Biochemist: What is the target?

Structural biologist: It is the ribosomal silencing factor RsfS, from an unclassified Lentisphaerota bacterium.

Biochemist: Here is its sequence: MDSEAFARRCVEVCEDRKAGDVILFDVRNISVLADFYILCTANSEPHLRAVQDHLHQELAKTGVRPRGREGVAASRWVIVDYGDVLIHVMDPERRDYYRLEELWGQDCILYRSPQDTSSAPVAFGREAARQGSGGGLPRGRKPRAVPEQD

And here is the starting design, an 82-residue minibinder: NELLEKIIKAFEAGDPEKIISLLEELLDEIENVEDKEEVKEILFELLNEVIEILKKKGSSSHGKWLKVAVILEIIIIRLEKQ

Co-folded model of the target and the binder:
Amino acid sequence: MDSEAFARRCVEVCEDRKAGDVILFDVRNISVLADFYILCTANSEPHLRAVQDHLHQELAKTGVRPRGREGVAASRWVIVDYGDVLIHVMDPERRDYYRLEELWGQDCILYRSPQDTSSAPVAFGREAARQGSGGGLPRGRKPRAVPEQD
Amino acid sequence: NELLEKIIKAFEAGDPEKIISLLEELLDEIENVEDKEEVKEILFELLNEVIEILKKKGSSSHGKWLKVAVILEIIIIRLEKQ
Repeated sequence: MDSEAFARRCVEVCEDRKAGDVILFDVRNISVLADFYILCTANSEPHLRAVQDHLHQELAKTGVRPRGREGVAASRWVIVDYGDVLIHVMDPERRDYYRLEELWGQDCILYRSPQDTSSAPVAFGREAARQGSGGGLPRGRKPRAVPEQD
Repeated sequence: NELLEKIIKAFEAGDPEKIISLLEELLDEIENVEDKEEVKEILFELLNEVIEILKKKGSSSHGKWLKVAVILEIIIIRLEKQ
């Protein structure tokens, strides 16, 4: 499974446990740590634990195990490291503190989940741009375990 | 910069929890950072060192060093956008 397909699967798994405001970023041009970041919100310690447990269980069915994890649910910020994909599960306070979606910017967003205040699909302007320009993406770093500086 | 010197010393001690705390202090003062280009250069060097640490097998602190790397990257990008 290529890294983007795997990242989109991770998004689905996060949404299965009702993680809030799930965003998939393509960070290949701005990060040395991963190809894709996933950012999502868990509103409580049990919710945060449920999201990370569900990721572990569901992705293990496809033979994929994380390389590591930082944080426990009580820490309000857990990072799950699948090599090419880093998943940030944060409570609302930690998410507002770091403001990662402002950092990486709208141009990197491949997908954003509908939010609770909207019953209709939330359209990001990026989906039209992605449809209109199918570029050849660099593929030389797909199986990257840890970012390596060239 | 007194905070940056503390960060470097925490790196020399190999203490990722202390580094995380100090990096969050730096992030809190990001608007007031002087000599932004010098600070960015130092943080890039530190990020490269963390990446080498993350490549090592059997690291008992892999997760904490990963968080160090993420926060370093956050600060570097914020300095570039100023």

Where do they meet?

Structural biologist: Nothing here is measured; all structures and outcomes are model predictions. The binder's helix 4 lies across target strands bearing Trp77, Ile79 and Leu86, and reaches the target's Leu103. Binder helix 3 meets the target loop containing Val32 and Leu33, while helix 2 meets the target's Tyr97 and Tyr98. Each variant is made from, and compared with, the best design so far, which we call the current lead.

Biochemist: What does Glu49→Gln do?

Structural biologist: Glu49, on binder helix 3, has no lasting contact with the target. The variant ranks about the same, so the starting design stays. Glutamine makes no steady contact either, suggesting that this charge matters little.

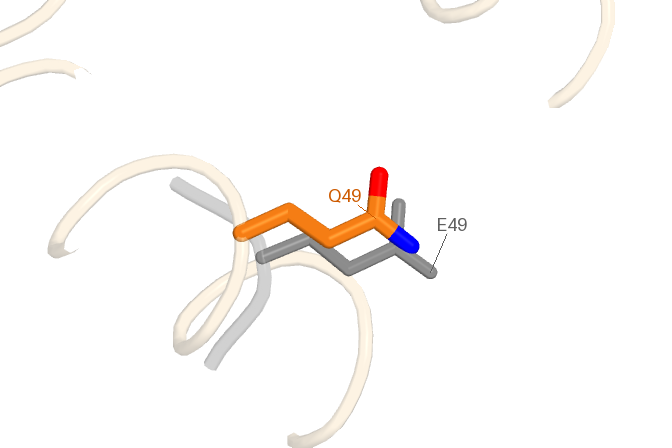
Binder Glu49→Gln, with the old side chain gray and the new one orange; target residues, blue in close-ups, are too distant to appear here. Here and below, any dashes link polar atoms that lie close in one sampled model; some don't hold up in repeat predictions, and the text doesn't count them.

Biochemist: And Ala69→Ser?

Structural biologist: Ala69, on helix 4, rests against the target's Leu33. The ranking is essentially unchanged. Serine keeps that contact, probably because it is nearly as small and carries no charge.

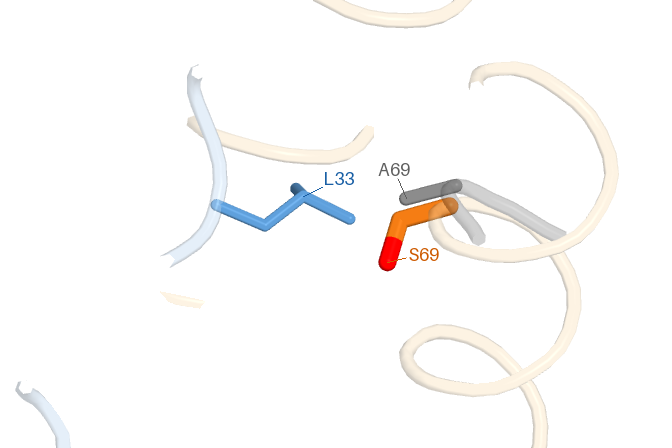
Binder Ala69→Ser beside target Leu33.

Biochemist: What about its neighbor, Val70→Ile?

Structural biologist: Val70 sits against the target's Trp77, Ile79 and His88. This one ranks level with the current lead. Isoleucine keeps those partners and also reaches target Leu33, so there seems to be room for an extra methyl group but little reward.

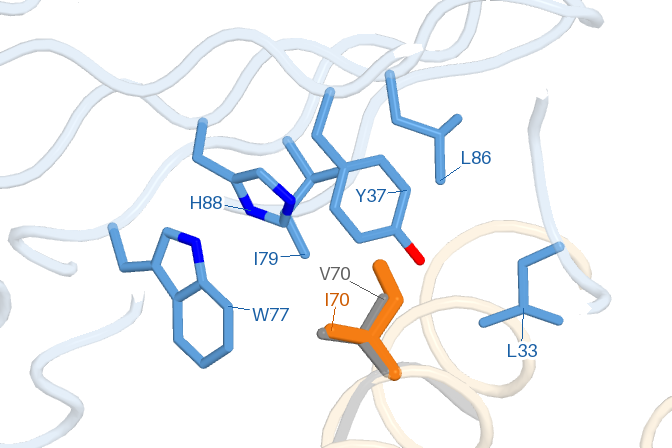
Binder Val70→Ile among target Leu33, Trp77, Ile79 and His88.

Biochemist: Suppose Leu47→Tyr comes with Val70→Ala.

Structural biologist: Leu47, on helix 3, touches target Val32, and Val70 covers the strand residues just named. The pair ranks worse. Tyr47 still touches Val32, but Ala70 retains only Trp77, and binder Glu73 loses contacts with target Ser31 and Val32. A gap in the hydrophobic packing is plausible, though the tyrosine could share the blame.

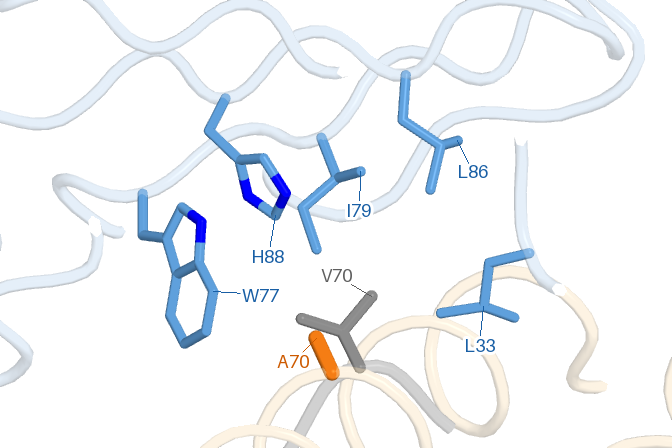
Binder Val70→Ala facing target Trp77, Ile79 and His88.

Biochemist: How about Leu27→Trp with Asn32→Tyr?

Structural biologist: Both are on helix 2, where Leu27 lies against target Tyr97 and Tyr98 and Asn32 has no steady partner. The variant ranks better and becomes the current lead, carrying both substitutions forward. Trp27 meets the same tyrosines, while binder Tyr32 stays out of contact. Elsewhere, binder Lys81 settles against target Leu103, and binder Arg78 loses its hydrogen bond to the Tyr98 backbone. A broad indole ring may cover the tyrosines more fully, but neither substitution is tested alone.

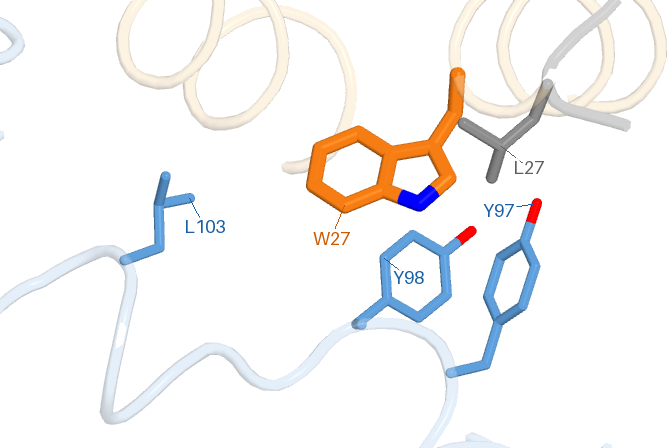
Binder Leu27→Trp with target Tyr97, Tyr98 and Leu103.

Biochemist: What comes of Ile77→Leu?

Structural biologist: The binder's Ile77, on helix 4, touches target Leu103. The ranking hardly moves. Leucine touches it too, and binder Val70 picks up target Leu33. The two hydrophobic isomers appear interchangeable here.

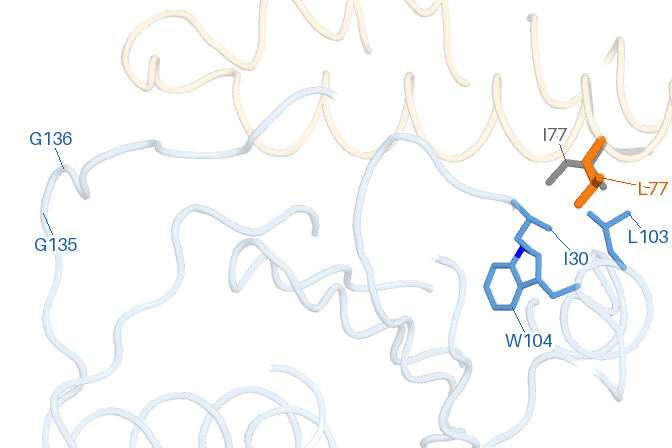
Binder Ile77→Leu near target Ile30, Leu103 and Trp104.

Biochemist: And Gly63→Gln?

Structural biologist: Gly63, early in helix 4, only grazes target Arg69 and Glu70. This variant ranks better, and Gln63 joins the current lead. It lies against target Val78 and Ile79, hydrogen-bonds to the Ile79 backbone, and uses its own backbone to bond with Glu70. Hydrogen bonds also appear from binder Leu54 to target Arg67 and from binder Lys67 to target Ser75. These may help, but so may simply replacing flexible glycine with a residue that favors a helix.

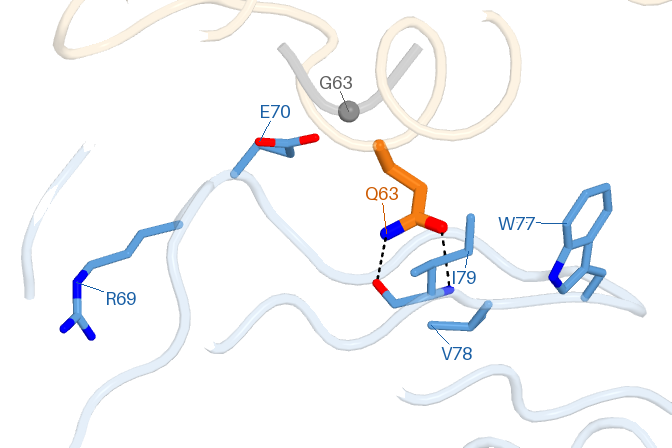
Binder Gly63→Gln with target Arg69, Glu70, Val78 and Ile79.

Biochemist: What happens with Glu24→Asn plus Glu73→Asp?

Structural biologist: Glu24, on helix 2, forms a salt bridge with target Arg94 and hydrogen bonds with target Tyr97 and Tyr98. Glu73, on helix 4, hydrogen-bonds to the target's Ser31, Tyr37 and Val32 backbone. Together the substitutions rank worse. Asn24 keeps the hydrogen bonds but loses the salt bridge and its packing against the tyrosines, while Asp73 bonds only to Ser31. The shorter side chains probably lack reach, although their effects cannot be separated.

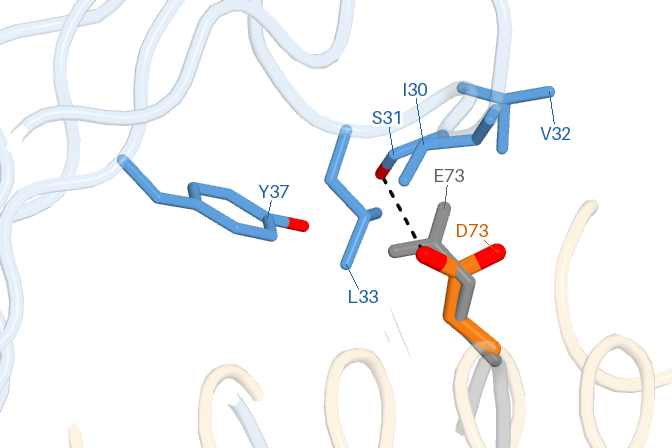
Binder Glu73→Asp with target Ser31, Val32, Leu33 and Tyr37.

Biochemist: How does Glu80→Ile fare?

Structural biologist: Glu80, near the end of helix 4, has no consistent target partner. It is effectively a tie. Isoleucine finds none either, so its hydrophobic surface probably goes unused.

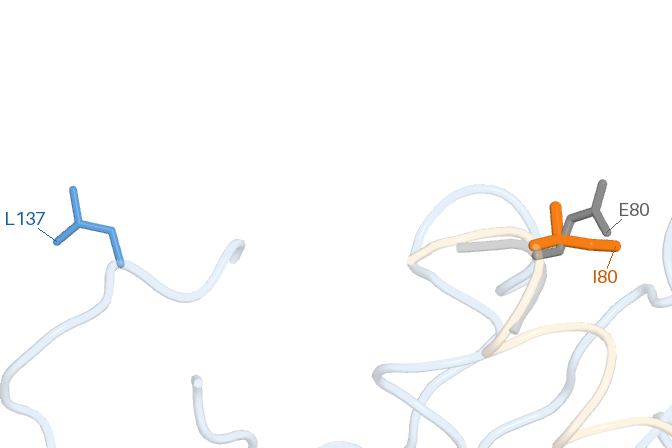
Binder Glu80→Ile near target Leu137.

Biochemist: What about Gln63→Arg?

Structural biologist: Gln63 engages the target's Glu70, Val78 and Ile79. With arginine, the design ranks about the same. Yet Arg63 merely brushes target Val72, Val78 and Ile79, and the hydrogen bonds from binder Leu54 and Lys67 disappear. That suggests glutamine's particular contacts matter less than having replaced glycine.

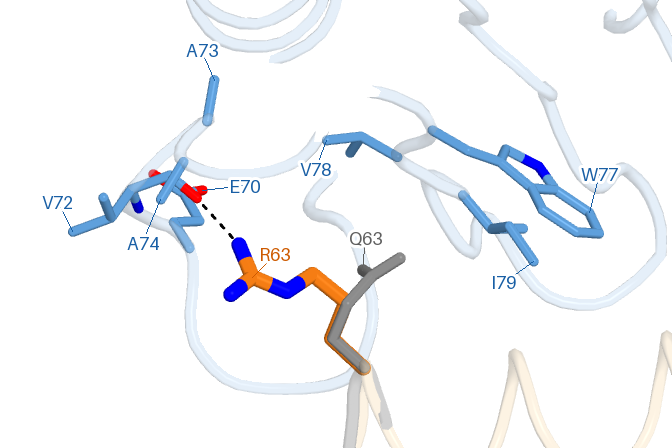
Binder Gln63→Arg with target Glu70, Val72, Val78 and Ile79.

Biochemist: And Phe44→Glu combined with Ile77→Leu?

Structural biologist: Phe44, on helix 3, touches target Val32, and Ile77 touches target Leu103. The combination ranks alongside the current lead. Leu77 preserves its contact while Glu44 has none, so the phenylalanine's contribution looks dispensable.

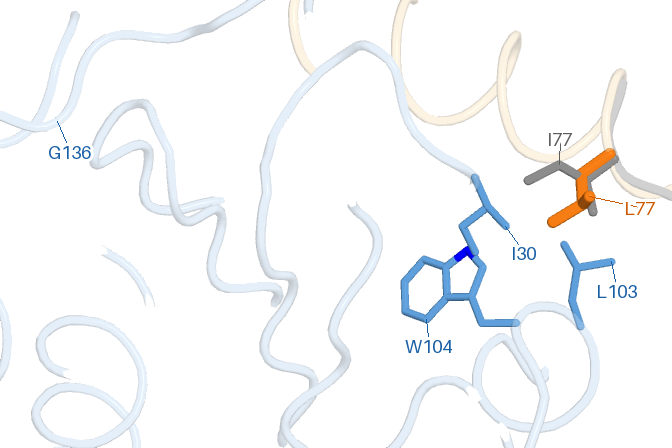
Binder Ile77→Leu beside target Ile30, Leu103 and Trp104.

Biochemist: What does Leu66→Pro do?

Structural biologist: Leu66, on helix 4, nestles against target Ile79, Asp81 and Leu86. The variant ranks worse. Proline scarcely reaches Ile79, the binder shifts on the target, and binder His62 loses target Gly68 and Asp81. Proline lacks the backbone NH that a helix uses for hydrogen bonding, so distortion may compound the lost packing.

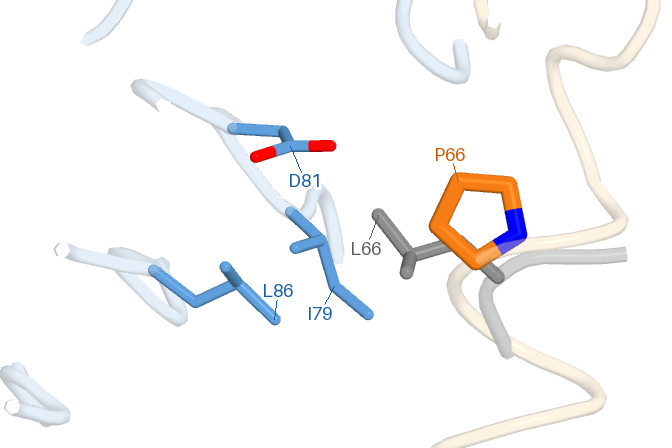
Binder Leu66→Pro facing target Ile79, Asp81 and Leu86.

Biochemist: How about Lys56→Ala with Glu80→Val?

Structural biologist: Neither Lys56, in a binder loop, nor Glu80 has a steady target contact. No real change in rank follows. The replacements also stay out of contact, consistent with both positions lying outside the working interface.

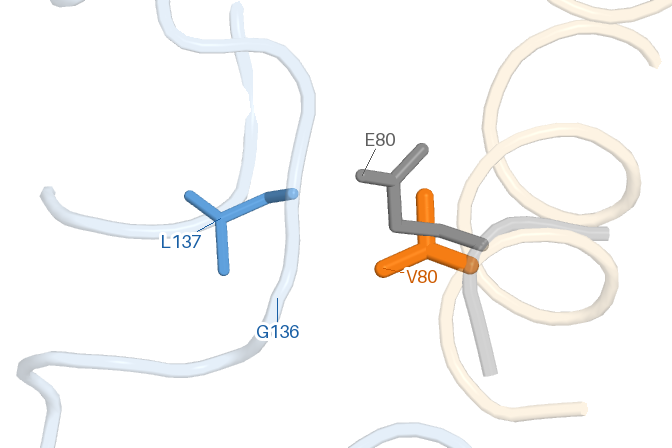
Binder Glu80→Val near target Gly136 and Leu137.

Biochemist: And Ala69→Asp?

Structural biologist: Ala69 still rests on target Leu33. This variant ranks far worse. Aspartate remains against Leu33, while binder Ile51 loses its contact with that leucine. Since serine is tolerated, the likely trouble is charge: a carboxylate pressed against a hydrophobic side chain gives up water without gaining a partner. Its extra bulk may contribute too.

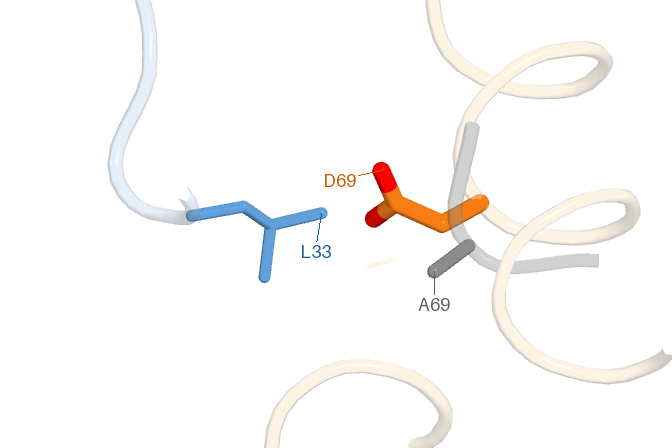
Binder Ala69→Asp beside target Leu33.

Biochemist: What of Gln63→Leu together with Lys67→Arg?

Structural biologist: Gln63 meets target Glu70, Val78 and Ile79. Binder Lys67, a helical turn along, lies on target Trp77 and Ile79 and hydrogen-bonds to Ser75 and the Trp77 backbone. The pair ranks about level. Leu63 lies against target Gly68, Arg69 and Glu70, and the new arginine trades the Ser75 bond for a salt bridge with Glu70. Gains and losses may balance.

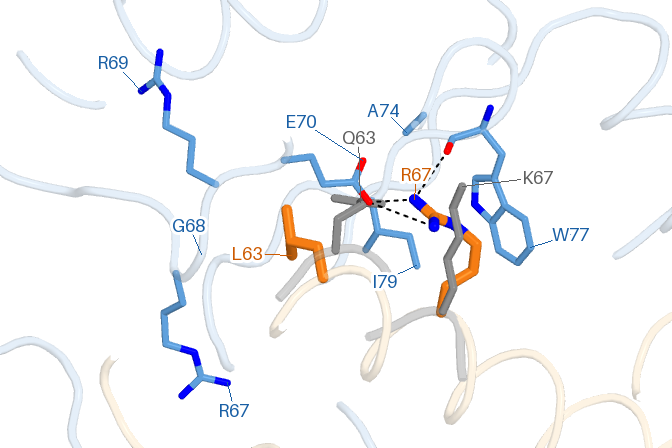
Binder Gln63→Leu and Lys67→Arg with target Gly68, Arg69, Glu70, Trp77 and Ile79.

Biochemist: What happens with Lys55→Phe?

Structural biologist: Lys55, on helix 3, makes no persistent target contact. The ranking stays about where it is. Phenylalanine reaches Pro143, Arg144 and Ala145 in the target's tail, but that stretch looks flexible from its sequence, so touching it may be worth little.

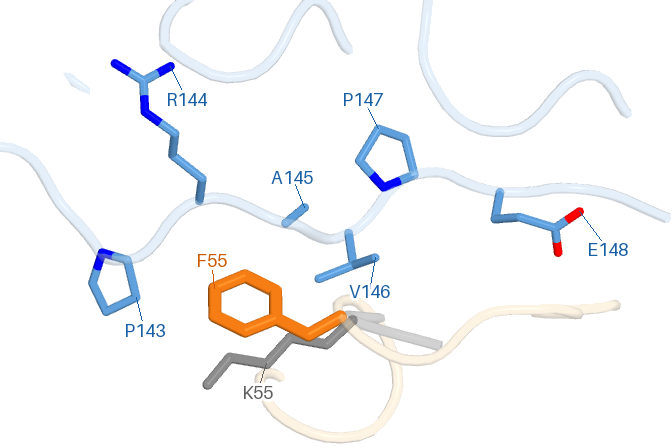
Binder Lys55→Phe with target Pro143, Arg144 and Ala145.

Biochemist: And His62→Phe with Lys81→Gln?

Structural biologist: They occupy opposite ends of helix 4. His62 touches target Arg67 and Gly68 and hydrogen-bonds to target Glu70 and Asp81; Lys81 touches target Leu103 and bonds to its backbone. The variant ranks much like the current lead. Phe62 keeps only the packing and Gln81 only the hydrogen bond. Perhaps these edge interactions add little, with water competing for the polar groups.

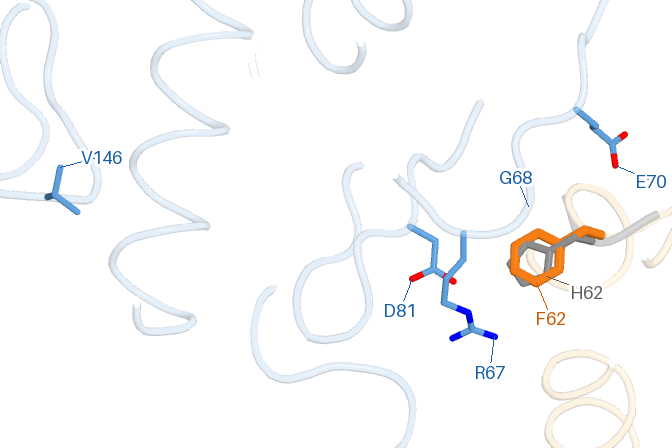
Binder His62→Phe with target Arg67, Gly68, Glu70 and Asp81.

Biochemist: How does Glu73→Ala fare?

Structural biologist: Glu73 lies against target Ser31 and Leu33 and hydrogen-bonds to Ser31, Tyr37 and the Val32 backbone. With alanine, the design ranks far worse. Ala73 has no steady contact, and binder Leu47 and Ile51 lose their respective partners, target Val32 and Leu33, with Ile51 switching to Val32. The glutamate probably anchors this loop by accepting hydrogen bonds from hydroxyls and a backbone NH.

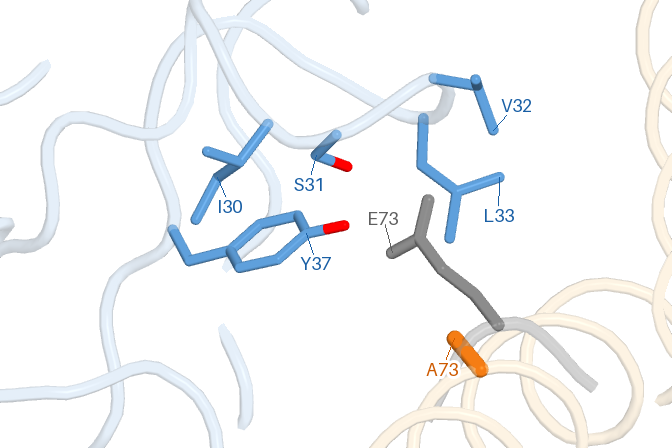
Binder Glu73→Ala with target Ser31, Val32, Leu33 and Tyr37.

Biochemist: What about Phe44→Arg?

Structural biologist: Phe44 leans on target Val32. The ranking is practically the same. Arginine makes no lasting contact, and since either charge is tolerated here, the position is probably peripheral.

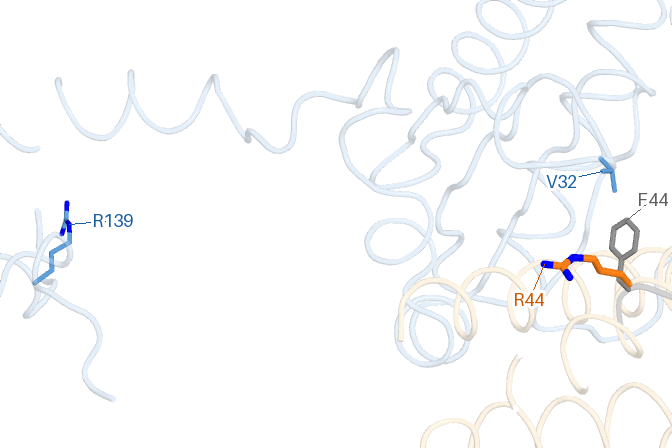
Binder Phe44→Arg near target Val32 and Arg139.

Biochemist: Where does that leave the design?

Structural biologist: The overall best carries Leu27→Trp, Asn32→Tyr and Gly63→Gln. It ranks far better than the start, and its interface is predicted with confidence. Its sequence is: NELLEKIIKAFEAGDPEKIISLLEELWDEIEYVEDKEEVKEILFELLNEVIEILKKKGSSSHQKWLKVAVILEIIIIRLEKQ

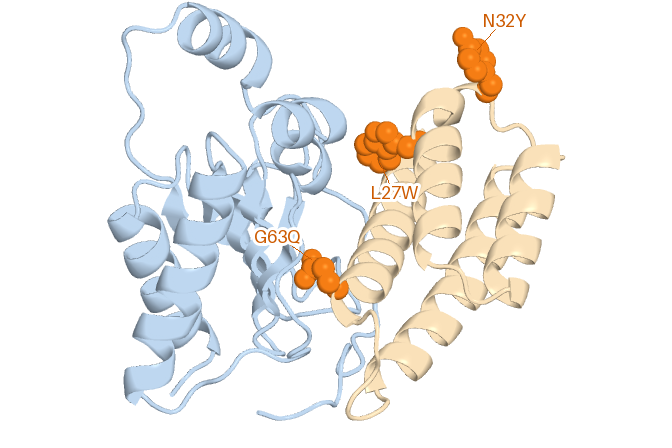
The whole final complex, with the target pale blue, the binder pale orange and the side chains that differ from the start as orange spheres.

Biochemist: So what does this target want from a binder?

Structural biologist: The predictions favor an unbroken helix 4 with a hydrophobic face and a polar anchor. The anchor is binder Glu73, long enough to reach target Ser31, Val32 and Tyr37. Binder position 69 suits a small, uncharged residue against target Leu33, while leucine at 66 and valine or isoleucine at 70 cover the target's strands. Binder Ile71 and Ile74 extend that face, though neither is varied, and position 77 accepts isoleucine or leucine. At 63, glutamine is favored over glycine, with arginine doing about as well.

On helix 2, the favored arrangement has Trp27 against the target's Tyr97 and Tyr98 and Glu24 paired with target Arg94, although the evidence for each comes from paired substitutions, and binder Tyr32 may share Trp27's credit.

The predictions argue most strongly against aspartate at binder position 69 and alanine at 73. They also disfavor proline at 66, alanine at 70 combined with tyrosine at 47, and shortening Glu24 and Glu73 together. The substitutions tried at 44, 49, 55, 56 and 80 make little difference to predicted binding, even when they add a contact.